Researcher: How does a small helical binder grip a surface crowded with acidic side chains, with only a few hydrophobic footholds between them? The target is a DUF3775 domain-containing protein from Sphingomonadales.

Target sequence: MDRRSILASLLAFDRPLPELNDALDGLEWSDEPVETLRRTHIAAVVRRFAAATLTAGEVEAWASLVESREDLGFEPRHEEAIADALFDLGNPDLQGALHEIVDDLLEALEG

Starting minibinder, 77 residues: MKVEEYIDELIEDFRKEVEEEAKKTGDKEKLKRFAYKLAEEVKKKLQDKMKEQGVNNKERMKYIKILREGYKKVLLN

Modelled complex:
């Protein structure tokens, strides 16, 4: 898979984390944004957690992996909301259990 | 300086700044906002250091994870 396809798959979280990690490990470093992280990507992951199709641990690991990328752009005019959401998802102990903040996260992303 | 040692410095500086801000405010939400903003600035410093030293992608992901764990230790204390 090429870089753009791997990053699109990461953002959609359409593969297990081990497969995503393996694909990302194969990339050479780049800080050129070739895919854009959008509020809809994060909201979809939060909703999958709320529907119990993702665990809190999977969400935390996903957020950490996304935050580690230097080759992702952030949706224009929503950069702070996206960064805040990623930080909350990657550090859930700070805000309490993830299930307690789902509604607040979705309101911040979609409000 | 080795990247891991630099991360230790970044985390210690983060701790000092957060603790100093906490002395100025009793407002938990203001402190959280300050810490989140500072964490983004610290991450950028690490990214600049890794770019300067030509750190490969696999190690960059490792170092960002180490930085995140450092934030956790500071913010949960």
């Amino acid at each position: 898979m090429d870089r753009r396809s791997i990053l699109a798959s990461l953002l959609a979280f359409d593969r297990p984390l081990p497969e995503l990690n393996d694909a990302l490990d194969g990339l050479e470093w780049s800080d050129e944004p070739v895919e854009t992280l959008r509020r809809t990507h994060i909201a979809a992951v939060v909703r999958r957690f709320a529907a119990a199709t993702l665990t809190a641990g999977e969400v935390e690991a996903w957020a950490s992996l996304v935050e580690s990328r230097e080759d992702l752009g952030f949706e224009p005019r929503h950069e702070e909301a996206i960064a805040d959401a990623l930080f909350d998802l990657g550090n859930p102990d700070l805000q309490g259990a993830l299930h307690e903040i789902v509604d607040d996260l979705l309101e911040a992303l979609e409000g | 300086m080795k990247v891991e040692e630099y991360i230790d410095e970044l985390i210690e500086d983060f701790r000092k700044e957060v603790e100093e801000e906490a002395k100025k405010t009793g407002d938990k939400e203001k402190l959280k906002r300050f810490a989140y903003k500072l964490a983004e600035e610290v991450k950028k410093k690490l990214q600049d250091k890794m770019k300067e030293q030509g750190v490969n992608n696999k190690e960059r992901m490792k170092y960002i994870k180490i930085l995140r764990e450092g934030y956790k230790k500071v913010l949960l204390n």

Modeller: Every structure and effect on binding discussed here is computed rather than measured. The binder engages through its second and third helices. Its Y36, A39, Y71 and L75 gather around target F87, while its R33, K43 and R60 pair with target carboxylates. At the other end, binder N57 and K58 meet target L24 and D25.

Researcher: What happens with Y to I at position 36, Q to D at position 47 and Y to W at position 71?

Modeller: This variant is predicted to bind worse than the start. Isoleucine still touches target F87 but lacks the hydroxyl for hydrogen bonding to target D88 and Q95. The aspartate puts negative charge beside target E70, and the tryptophan only grazes F87. Any of these could contribute.

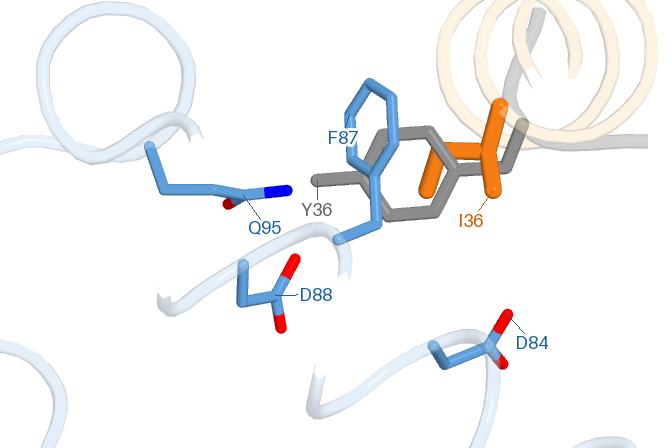
Y to I at position 36 near target D84, F87, D88 and Q95, with the old side chain gray, the new one orange and target residues blue. Throughout, dashed lines are the polar contacts of just the one model drawn; only those that persist from model to model count as bonds in the text.

Researcher: And K to M at position 32 with M to S at position 61?

Modeller: Predicted affinity is essentially unchanged, so the start remains the current lead. Binder position 32 gives up its hydrogen bond to target Q95, and the small serine hardly reaches target S68. Neither original contact seems essential.

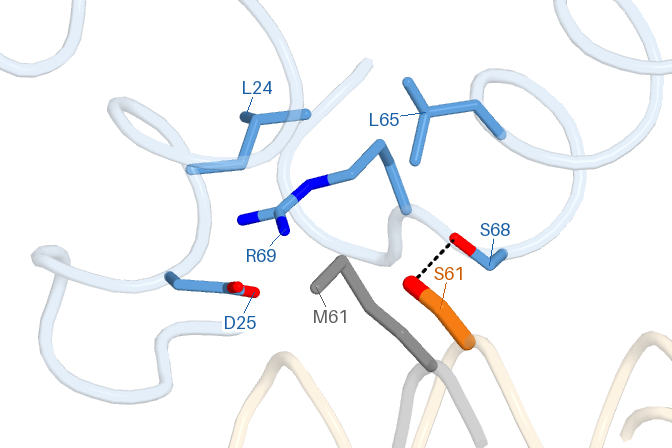
M to S at position 61, near target L65 and S68.

Researcher: What about Y to F at position 36, A to L at position 39 and R to H at position 60?

Modeller: The modelled interaction gets weaker. Phenylalanine keeps a ring against target D84 and F87 but loses the hydrogen bonds to D88 and Q95. Leucine, though larger than alanine, makes less contact with F87, and histidine replaces a salt bridge to target E70 with a hydrogen bond. The missing hydroxyl is one plausible cause.

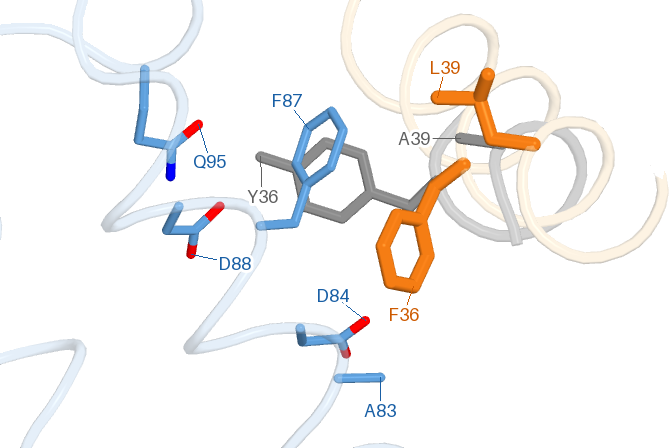
Y to F at position 36 and A to L at position 39, near target D84, F87, D88 and Q95.

Researcher: Take K to R at position 43, V to A at position 55 and I to L at position 64.

Modeller: These mutations are expected to enhance affinity greatly, and the variant becomes the current lead. The arginine lies against target E67 without the lysine's salt bridge, the loop alanine has no lasting target contact, and the leucine meets target S68 as isoleucine did. Nearby, binder Q47 gains a hydrogen bond to the S68 backbone, binder N57 gains one to target D25, and binder M61 reaches target L65. The helices may sit more snugly, but no single mutation can take the credit.

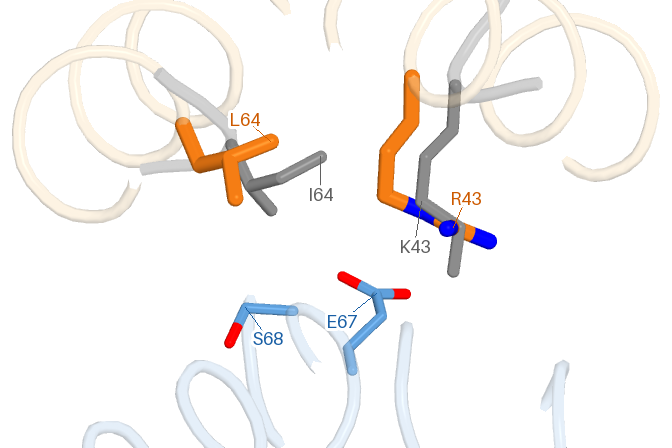
K to R at position 43 and I to L at position 64, with target E67 and S68.

Researcher: From there, K to A at position 58 and Y to K at position 71?

Modeller: The predicted effect is strongly negative. Binder position 58 loses its salt bridge to target D25, and position 71 no longer rests on target F87. A flexible, charged lysine is probably a poor substitute for a ring there, although the two losses cannot be separated.

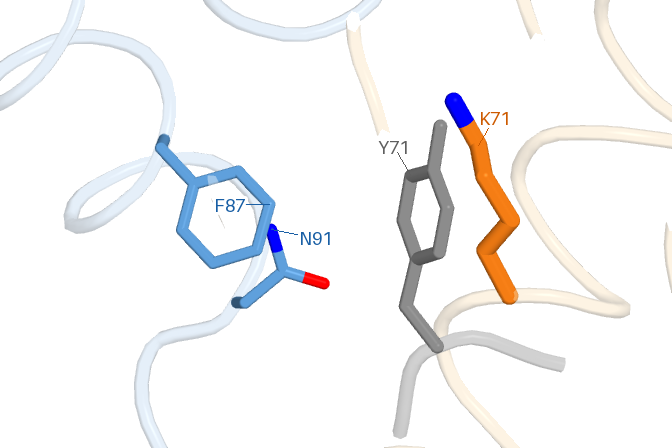
Y to K at position 71, with target F87 and N91.

Researcher: What follows from K to M at position 51, K to H at position 58 and L to S at position 76?

Modeller: They are predicted to destabilize the complex severely. The original side chains touch target W29, D25 and L94, respectively. The variant cannot be placed reliably on the target, so there are no new contacts to explain the result.

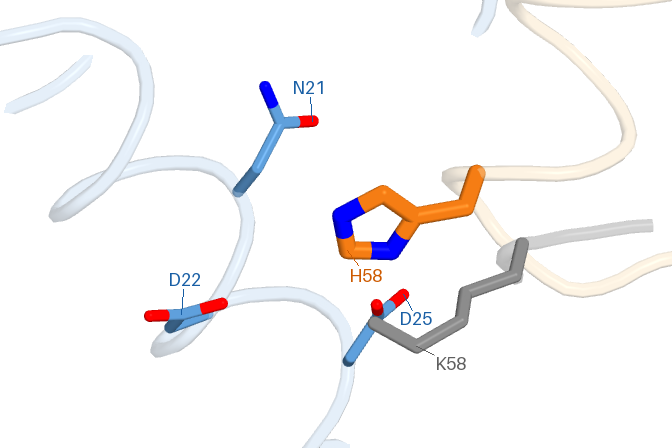
K to H at position 58, with target N21, D22 and D25.

Researcher: How about E to K at position 17 and N to H at position 57?

Modeller: This pair is predicted to bind better, and both mutations are carried forward. Where asparagine hydrogen bonds to target D25, histidine bonds to target N21 and lies against L24 and D25. Its ring offers both polar atoms and a flat surface, which may suit this mixed patch. Binder K17, on the first helix, makes no steady contact, but its charge could help at a distance from an acidic target.

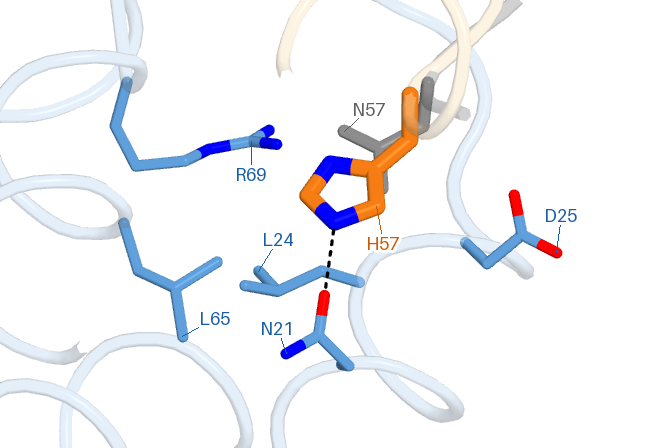
N to H at position 57, near target N21, L24 and D25.

Researcher: And M to L at position 61 with R to N at position 68?

Modeller: The predicted effect is about neutral, and the current lead stays. Leucine preserves methionine's packing against target S64 and L65. At binder position 68, a hydrogen bond to target N91 replaces one to S64. The exchanges seem to balance, even though binder R43 loses contact with target E67.

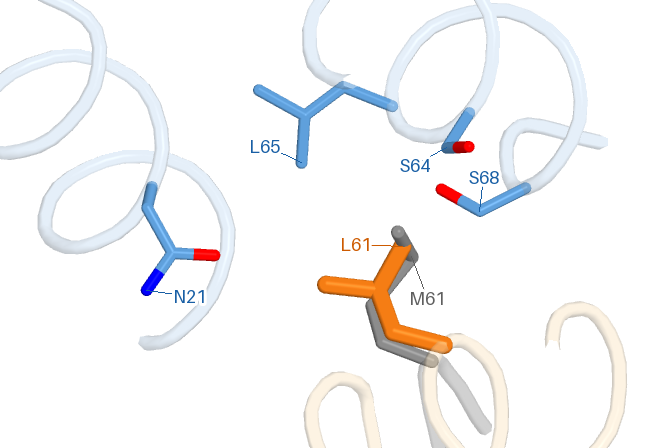
M to L at position 61, near target S64, L65 and S68.

Researcher: What does Y to T at position 36 do alongside K to M at position 58?

Modeller: The modelled interaction gets much weaker. Methionine still touches target D25. Threonine retains contact with target F87 and Q95 but not D84 or D88. Binder R33 also loses its salt bridges, and binder Y71 leaves F87, suggesting that the large residue at position 36 helps hold its neighbours in place.

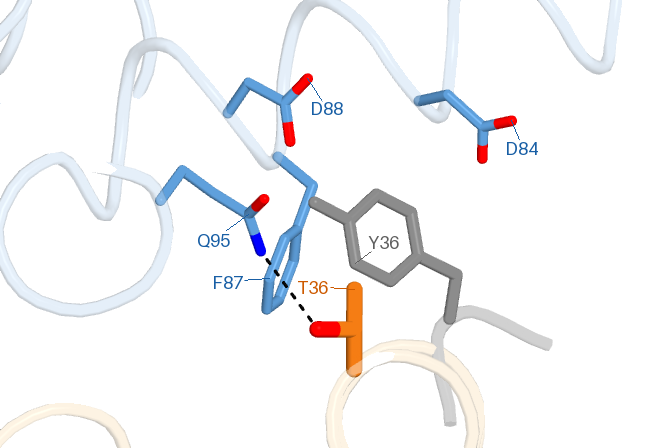
Y to T at position 36, with target D84, F87, D88 and Q95.

Researcher: Consider M to Q at position 61 and L to Y at position 64.

Modeller: Together they are expected to reduce affinity. Glutamine trades packing against target S64 and L65 for a hydrogen bond to target S68, which tyrosine touches as leucine did. The current lead's salt bridge from binder R43 to target E67 also goes. Lost packing or added bulk could be responsible.

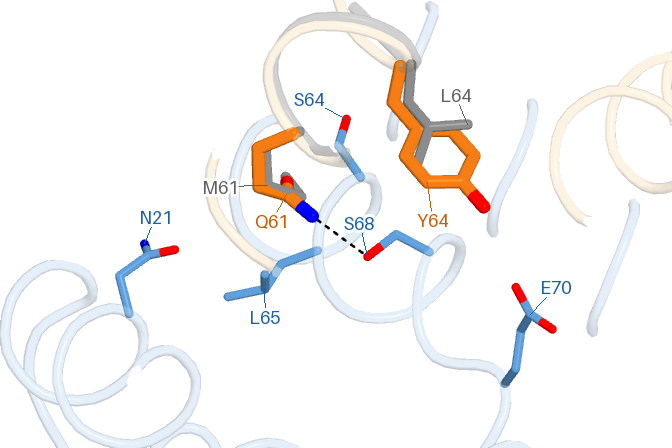
M to Q at position 61 and L to Y at position 64, near target S64, L65 and S68.

Researcher: What of R to P at position 33 with Y to T at position 36?

Modeller: That variant is predicted to bind far worse. Proline removes the salt bridges to target E80 and D84 and, lacking a backbone amide hydrogen, may disturb the second helix. Of the tyrosine's partners, threonine keeps only target F87, leaving this acidic patch poorly matched.

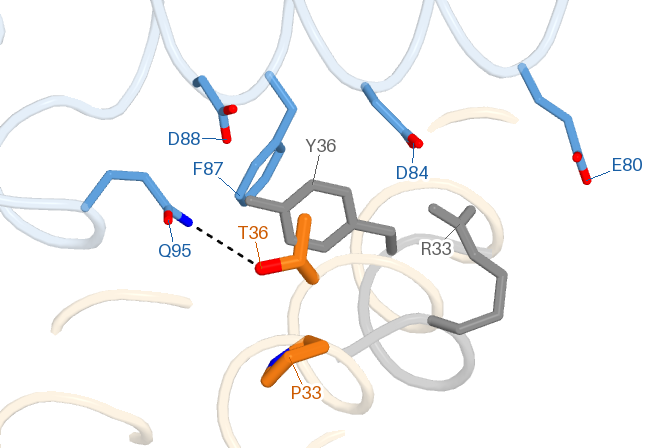
R to P at position 33 and Y to T at position 36, near target E80, D84, F87 and D88.

Researcher: And Y to M at position 36, L to F at position 64 and K to P at position 72?

Modeller: The combination is expected to reduce affinity sharply. Methionine fits against target F87, D88, L94 and Q95, but without tyrosine's hydrogen bonds. Phenylalanine stays on target S68. Proline removes a salt bridge to target E60 and may distort the third helix, while binder R33 loses its salt bridges too.

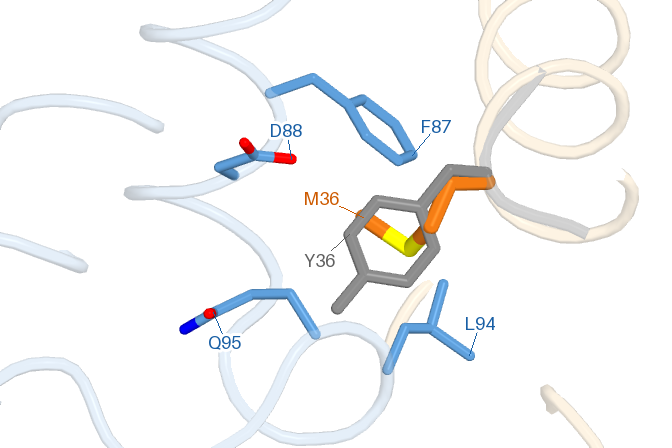
Y to M at position 36 near target F87, D88, L94 and Q95, with the old binder laid onto the new pose.

Researcher: What happens with V to T at position 42 and K to V at position 58?

Modeller: The modelled interaction gets stronger, making this the current lead. Neither residue at binder position 42 holds a target contact, and the new valine only brushes target D25, so lysine appears dispensable there. Binder R43 and Q47 gain hydrogen bonds to the backbone of target E67 and S68, but binder K51 and R60 lose salt bridges. The contacts do not clearly explain the gain.

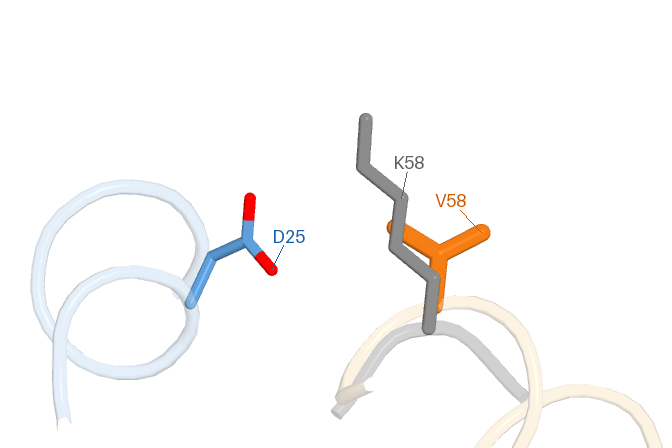
K to V at position 58, with target D25.

Researcher: How about L to F at position 64 and K to H at position 72?

Modeller: The predicted effect is large and negative. Phenylalanine still meets target S68, and histidine keeps contact with target L94 while adding a hydrogen bond to N91. Elsewhere, binder R43 loses its backbone hydrogen bond and binder K51 leaves target W29, though salt bridges return. These mixed changes leave the size of the drop unexplained.

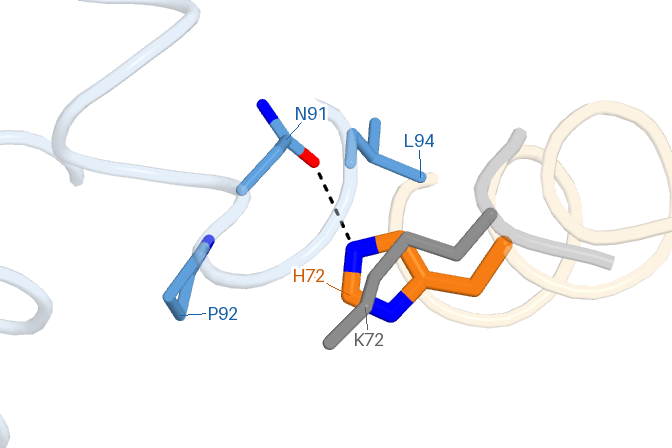
K to H at position 72, with target N91, P92 and L94.

Researcher: Take E to L at position 40 with M to F at position 61.

Modeller: They are predicted to destabilize the complex greatly, and no trustworthy arrangement emerges. In the current lead, binder E40 has no steady target contact, while M61 nestles against target S64, L65 and S68. A rigid ring might fit poorly there, but that is conjecture.

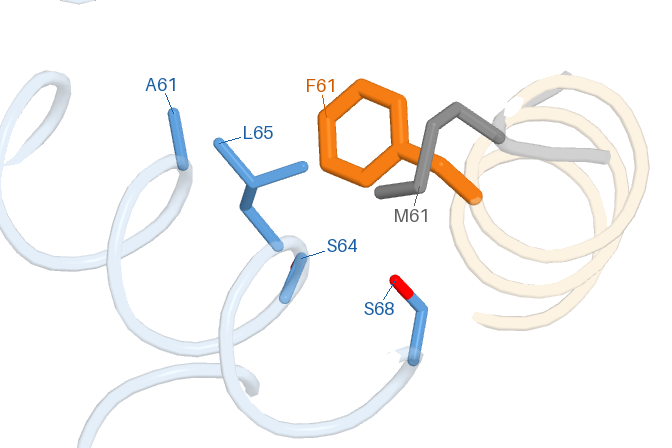
M to F at position 61, with target A61, S64, L65 and S68.

Researcher: And A to L at position 39 with K to L at position 51?

Modeller: This variant is predicted to bind much worse, and its placement is also uncertain. The original alanine sits against target F87, and the lysine against target W29. Leucine could crowd F87, though no reliable contacts confirm it.

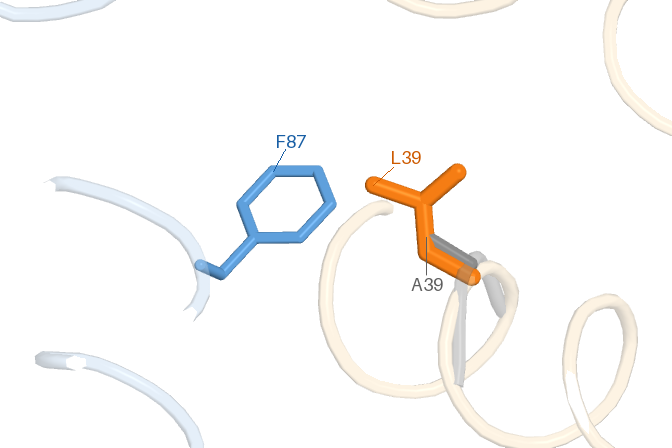
A to L at position 39 beside target F87, with the variant laid onto the earlier design's pose.

Researcher: What about R to Y at position 33 and V to L at position 58?

Modeller: The modelled interaction gets far weaker. Leucine makes fuller contact with target D25, but tyrosine offers only a hydrogen bond to target E80, where arginine forms salt bridges to E80 and D84. Binder Y36 also shifts from target D84 and D88 toward L94. Positive charge at position 33 probably helps secure this region.

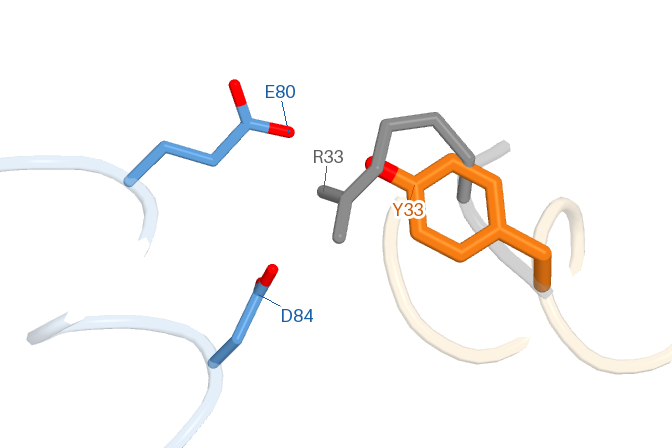
R to Y at position 33, with target E80 and D84.

Researcher: Which design comes out best overall?

Modeller: The one combining E to K at position 17, V to T at position 42, K to R at position 43, V to A at position 55, N to H at position 57, K to V at position 58 and I to L at position 64. It is predicted to bind far better than the start, with a confidently modelled interface.

Final sequence: MKVEEYIDELIEDFRKKVEEEAKKTGDKEKLKRFAYKLAEETRKKLQDKMKEQGANHVERMKYLKILREGYKKVLLN

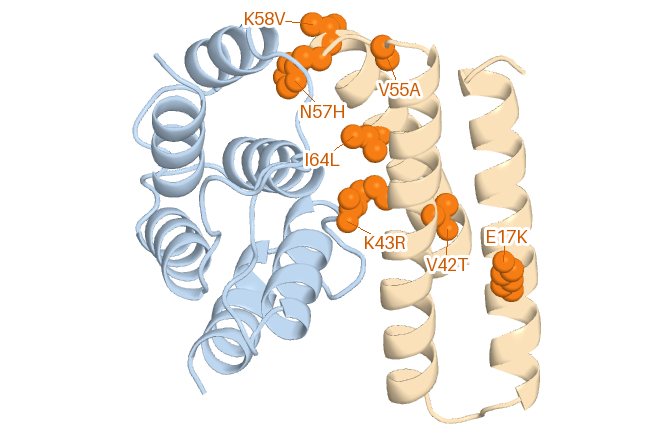
The whole final complex, with the target pale blue, the binder pale orange and side chains that differ from the start as orange spheres.

Researcher: So what does this target want from a binder?

Modeller: The predictions favor hydrophobic packing around target F87, bordered by partners for the neighbouring acids. On the binder, that means tyrosine at 36 for both ring and hydroxyl, arginine at 33 for charge, a small alanine at 39 and tyrosine at 71, with leucines at 75 and 76 covering target L94.

Further along, they favor binder R43 and Q47 hydrogen bonding to the target backbone, methionine or leucine at 61, leucine at 64, and H57 against target N21, L24 and D25. Binder position 58 needs no positive charge.

They disfavor replacing binder Y36, R33 or Y71, enlarging A39, placing aromatic rings at 61 or 64, and putting proline in the contacting helices. Because every variant combines mutations, each of these preferences remains an inference.